# Interface changes in a nanobody directed at a plant HMA domain

The target is the HMA domain of Arabidopsis thaliana heavy metal-associated isoprenylated plant protein 9: LTTVELSVNMHCQACADQLKKKILKMRGVQTTVTEHTTGKVIVTGTMDAEKLVDYVYRRTKKQAR

The starting binder is a 122-residue nanobody (VHH): QVQLQESGGGLVQPGGSLRLSCAASGYPIDRYIHNWVRQAPGEGREWVSGISSGGRVKYYADSVKGRFTIARDNVKNTLYLLMDSLKSDDTAVYYCARSSTISTDPEDFDYWGQGTQVTVSS

Structure prediction before any mutation:
Amino acid sequence: LTTVELSVNMHCQACADQLKKKILKMRGVQTTVTEHTTGKVIVTGTMDAEKLVDYVYRRTKKQAR
Amino acid sequence: QVQLQESGGGLVQPGGSLRLSCAASGYPIDRYIHNWVRQAPGEGREWVSGISSGGRVKYYADSVKGRFTIARDNVKNTLYLLMDSLKSDDTAVYYCARSSTISTDPEDFDYWGQGTQVTVSS
Repeated sequence: LTTVELSVNMHCQACADQLKKKILKMRGVQTTVTEHTTGKVIVTGTMDAEKLVDYVYRRTKKQAR
Repeated sequence: QVQLQESGGGLVQPGGSLRLSCAASGYPIDRYIHNWVRQAPGEGREWVSGISSGGRVKYYADSVKGRFTIARDNVKNTLYLLMDSLKSDDTAVYYCARSSTISTDPEDFDYWGQGTQVTVSS
């Protein structure tokens, strides 16, 4: 298992919730925590970390690097 | 010339804390991904943690999640591993290593330091 912690700006709680729902559908993802106010996305699972980061990078207007 | 040099290892009791440092020279550390890898006697290399070039992605092996924190200081060109709640299973030589991709596989890392010994013993 790998835990990936991403710092990204999110515009609102609804944006954070939508991102969480999408991440939870990815292969190998077990848990996802998103928090709009801190800008943290914390993902744990057996998923490919580079693919996760690329996905979030594209969804957050290229902020997750 | 690219060099990585670890320091900060030592002998500590279970439950103790250490901070490892990895001084990078020959390049700015904010242009590459960096990782900590450890190797216990008689075992293979075990990836521990990594940080992206922009510093916005930090990732951890399950065995160290919640106990270890990866960090860096771009001004000092130095990578850190803050280790809390140390256990005997954490006894190993700790290496810092550089990569161009996010990976948890040490075979993907291109530059390595010499290592620093961490021993957790009562």

Residues are numbered sequentially along each chain, not by an antibody scheme. All structures are computed, and each reported effect rests on a prediction of the interface rather than a measurement.

The site spans a target strand (T2 to S7), a helix face bearing A49, E50, V53 and Y57, and the tail ending at R65. In the starting design, binder R56, K58, Y60 and D62 form backbone hydrogen bonds with target S7, E5, T3 and L1, respectively, much as neighboring strands do in a sheet. Binder V57 lies against target L6 and V53, and binder Y59 against target V4. From CDR3, I102 reaches the helix.

Each mutant is built on and compared with the baseline, the best design up to that point.

## CDR3 at the helix and CDR2 at the tail

With S99A, T101I and I102L, the binder is predicted to hold the target far less tightly. In the baseline, binder S99 has no stable contact, T101 grazes target E50, and I102 rests on target A49, E50 and V53. Two CDR3 hydroxyl groups are removed, which might alter the loop, but the mutant cannot be placed reliably enough to trace a cause.

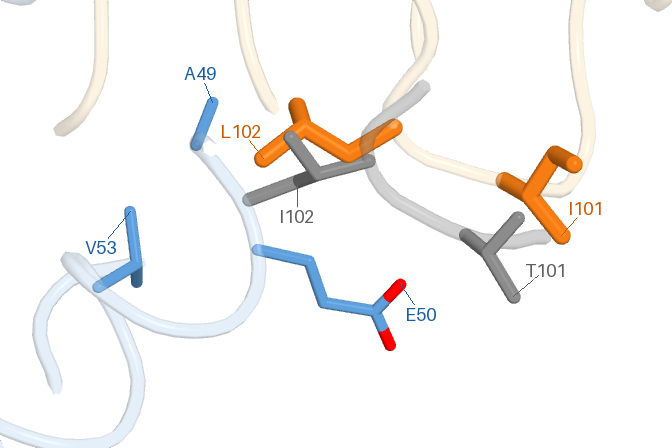
Binder changes I102L and T101I beside target A49, E50 and V53, with old side chains in gray, new ones in orange and target residues in blue. Here and below, any dashes link polar atoms that lie close in one sampled model; some don't hold up in repeat predictions, and the text doesn't count them.

Modelling R56D, T101R and I102L suggests essentially unchanged binding, so the baseline stays. Binder D56 keeps the backbone bond to target S7 but exchanges contacts with target Q63 and R65 for a hydrogen bond to Y57 and a salt bridge to K61. Binder R101 pairs with target E50, L102 loses target A49, and framework K65 gains a salt bridge to target E5. The new charge pairs may simply offset what is lost.

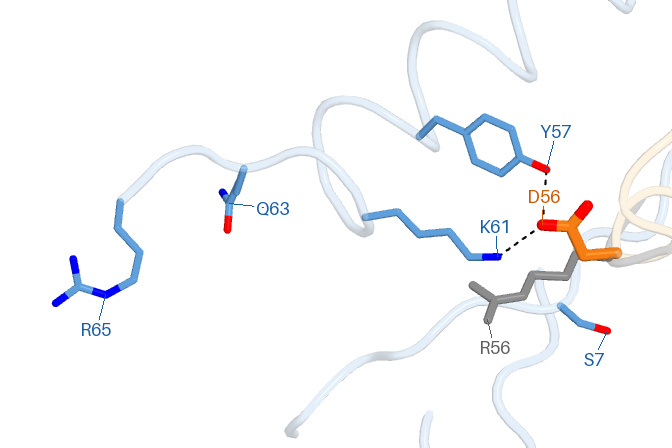
Binder change R56D among target S7, Y57, K61, Q63 and R65.

For H34N, G54N and I102L, the prediction is sharply reduced binding. Beforehand, binder H34 has no lasting contact, G54 only brushes target R65, and I102 sits on the helix. No dependable pose emerges for the mutant, and these contacts do not explain the size of the loss.

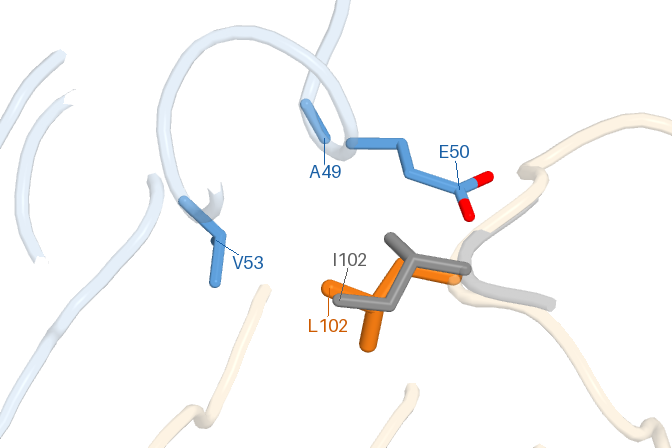
Binder change I102L next to target A49, E50 and V53.

The binder with G55W and T101A is expected to bind much more weakly than the baseline. Both original residues are at the rim, G55 near target R65 and T101 near target E50. Tryptophan may crowd the CDR2 turn or resist a backbone shape that glycine allows, although the mutant's placement is uncertain and T101A could contribute.

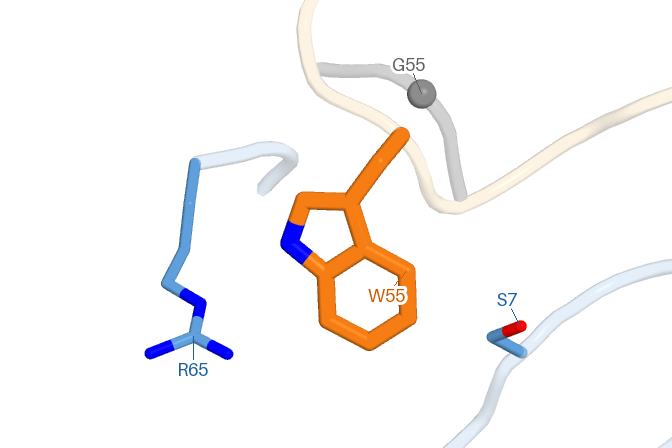
Binder change G55W near target S7 and R65.

## The surface between strand and helix

According to the structural model, H34N, Y59M, I102L and E107R together increase binding, and this mutant becomes the baseline. Binder M59 retains the tyrosine's contact with target V4 and also reaches A49. Binder L102 covers the same helix residues as isoleucine and adds a backbone hydrogen bond to target E50, while binder R56 lets go of target Q63. Binder positions 34 and 107 make no steady contact before or after.

Flexible nonpolar side chains plausibly suit the small hydrophobic residues here, but no single change can take the credit. Because H34N and I102L are tolerated in this setting, suspicion for their earlier setback shifts toward G54N.

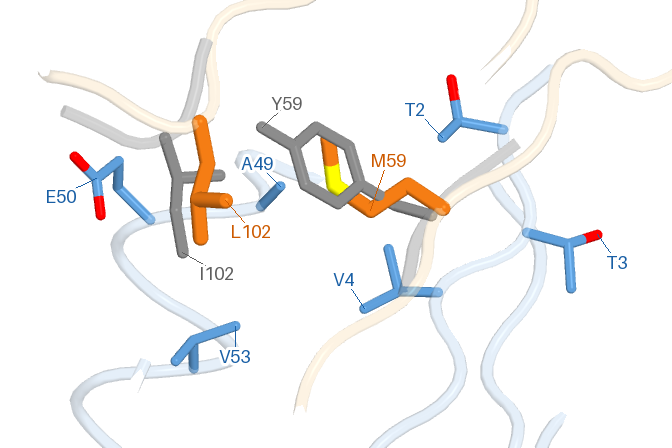
Binder changes I102L and Y59M against target T2, V4, A49, E50 and V53.

## CDR2 along the strand and tail

With R56L and T101P, the modelled binder appears to bind far less tightly. In the baseline, R56 bonds to the backbone of target S7 and leans on target A64, while T101 skims target E50. The mutant has no well-defined pose. Leucine may be a poor match for the polar tail, and proline could distort CDR3 just before binder L102.

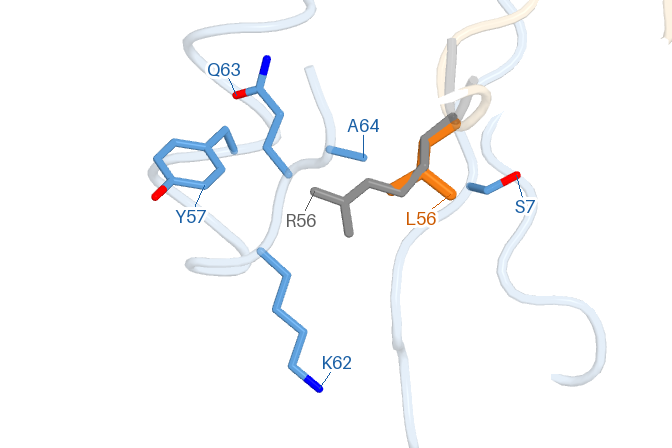
Binder change R56L with target S7, Y57, K62, Q63 and A64.

Modelling S52E, S53W, R56I and L102R suggests much poorer binding. Before these changes, binder S52 hydrogen-bonds to the backbone of target R65, S53 has no regular partner, R56 pairs with target S7, and L102 covers the helix. No trustworthy new contacts can be read. Glutamate may not fit where serine does, and arginine would bring a charge onto nonpolar target A49 and V53.

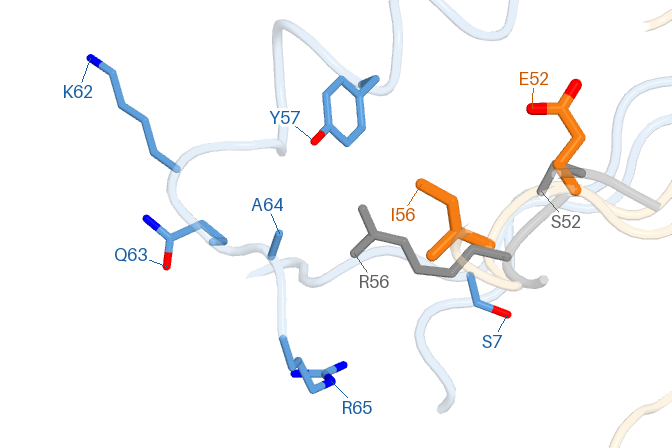
Binder changes R56I and S52E near target S7, Y57 and K62 through R65.

The predicted effect of S53W, R56F, V57W and L102D is a large drop in binding. Baseline V57 nestles against target L6, V53 and R65, beside the backbone bond from binder R56 to target S7. Three new aromatic side chains could overfill this region, and aspartate at binder 102 would face the like-charged target E50. The mutant is modelled on another part of the target, in a position too uncertain to interpret.

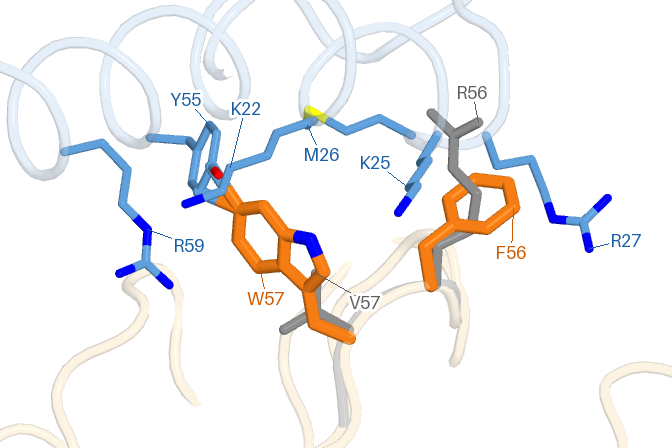
Binder changes R56F and V57W, with the old binder laid onto the new pose, near target K22, K25, M26, R27, Y55 and R59.

The binder carrying S53Q, K58N and M59T is expected to bind far less strongly than the baseline. Of the original residues, S53 has no stable contact, K58 pairs with the backbone of target E5, and M59 spans target V4 and A49. Asparagine generally favors strands less than lysine does, and threonine lacks methionine's reach. Either could matter, but there is no reliable mutant pose to separate them.

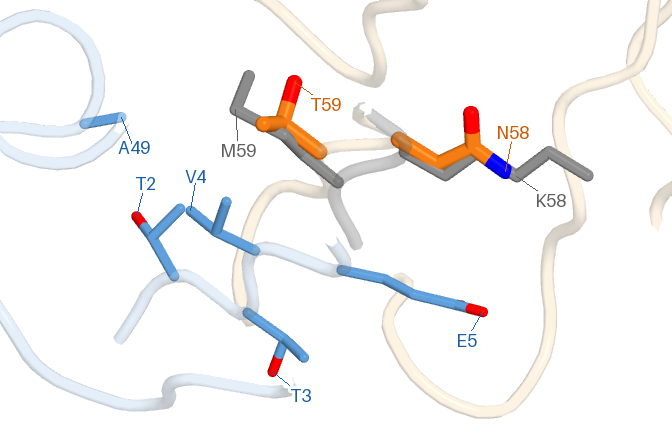
Binder changes M59T and K58N alongside target T2 through E5 and A49.

In the structural model, G54D, R56D and T104S increase binding, and all three are carried forward. Where glycine only brushes target R65, binder D54 rests against it and hydrogen-bonds to target Y57. Binder D56 preserves the backbone bond to target S7 and trades the contact with target A64 for a salt bridge to K62. Binder 104 remains at the fringe of target T2.

A reasonable inference is that an acidic CDR2 complements the basic tail. R56D also appears in an earlier mutant with no net gain, so its value may depend on the accompanying changes.

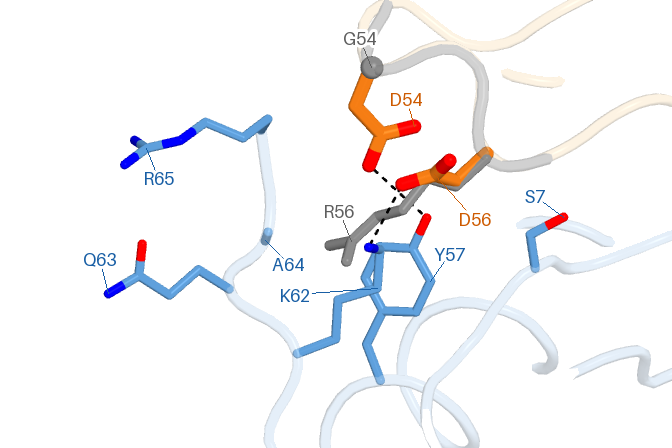
Binder changes R56D and G54D among target S7, Y57, K62, A64 and R65.

## The helix rim and neighboring nonpolar contacts

With T101R and P106L, the binder is predicted to bind slightly more tightly, and both changes join the baseline. Binder R101, like the threonine, only grazes target E50, and position 106 has no steady contact in either form. Longer-range attraction to target D48 and E50 is possible, but direct contacts do not account for the small gain.

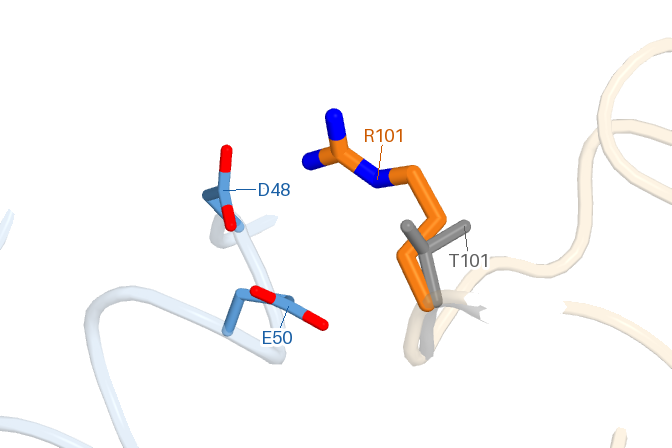
Binder change T101R near target D48 and E50.

Modelling D56L, M59Y and R101P points to far poorer binding. Leucine cannot keep the salt bridge from binder D56 to target K62, and proline again restricts the backbone beside binder L102. Tyrosine replaces a methionine that touches target T2, V4 and A49. The new pose is unreliable, but L56 and P101 also occur together in an earlier large loss, making them likelier causes than the restored tyrosine.

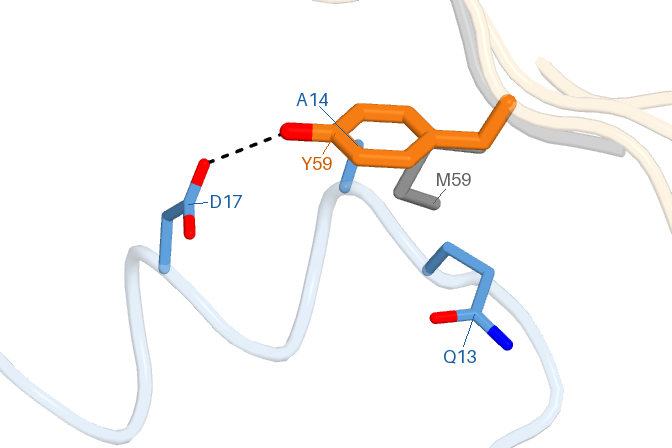
Binder change M59Y, with the old binder laid onto the new pose, near target Q13, A14 and D17.

For I33R, S53Q, V57W and L102Y, the prediction is greatly reduced binding. Binder I33 has no consistent contact, but S53 now hydrogen-bonds to the backbone of target R65. Binder V57 fits among target L6, V53 and Y57, and binder L102 meets target E50 and V53. Enlarging all three contact residues may prevent close approach, though the mutant yields no credible pose to confirm this.

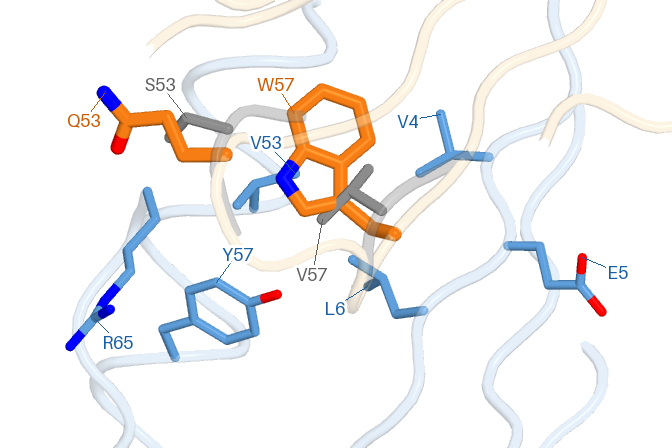
Binder changes V57W and S53Q with target L6, V53, Y57 and R65.

The binder with P28A, I33T, M59Y and S104T is expected to bind about as strongly as the baseline, which is retained. Binder Y59 keeps target T2 and V4 but loses A49, which binder L102 picks up, and binder R101 gains a salt bridge to target D48. The two CDR1 positions still lack steady contacts, and binder 104 stays marginal. Tyrosine therefore seems acceptable at position 59, at least in this combination.

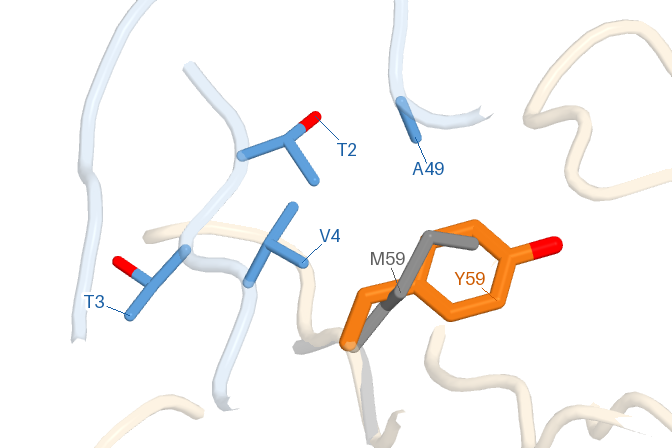
Binder change M59Y against target T2, T3, V4 and A49.

## The interface as a whole

The best design carries H34N, G54D, R56D, Y59M, T101R, I102L, T104S, P106L and E107R. It is predicted to bind far better than the starting nanobody, and its interface is modelled with confidence.

Its sequence is: QVQLQESGGGLVQPGGSLRLSCAASGYPIDRYINNWVRQAPGEGREWVSGISSDGDVKMYADSVKGRFTIARDNVKNTLYLLMDSLKSDDTAVYYCARSSRLSSDLRDFDYWGQGTQVTVSS

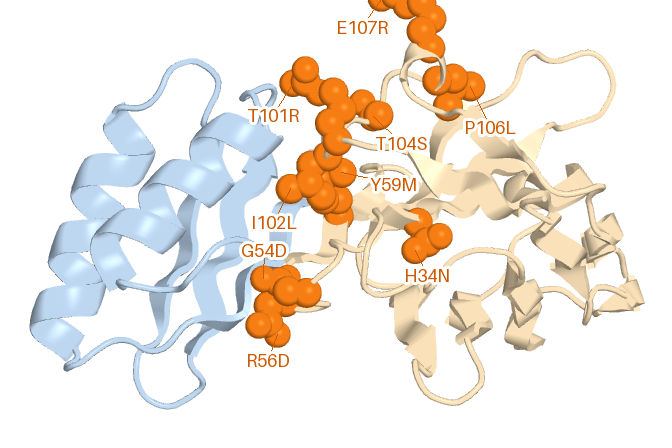
The whole final complex, with the target in pale blue, the binder in pale orange and side chains that differ from the start as orange spheres.

The predictions favor a binder that pairs its backbone with the target's first strand through positions 56, 58, 60 and 62, supported by framework W47 and K65 on target T2 and T3. Beside that pairing, they favor close nonpolar packing from valine at 57, methionine or tyrosine at 59, and leucine or isoleucine at 102. Toward target Y57, K62 and R65, the preferred binder residues are a small serine at 53 and aspartates at 54 and 56. Arginine at 101, near the acidic end of the helix, may add a little.

The predictions disfavor mutants with hydrophobic residues at binder 56, tryptophan at 55 or 57, larger side chains at 53, threonine at 59, proline at 101, or charged or aromatic residues at 102. Asparagine at 54 or 58 is also suspect. All of these occur alongside other changes, so they mark combinations to avoid more firmly than individual culprits.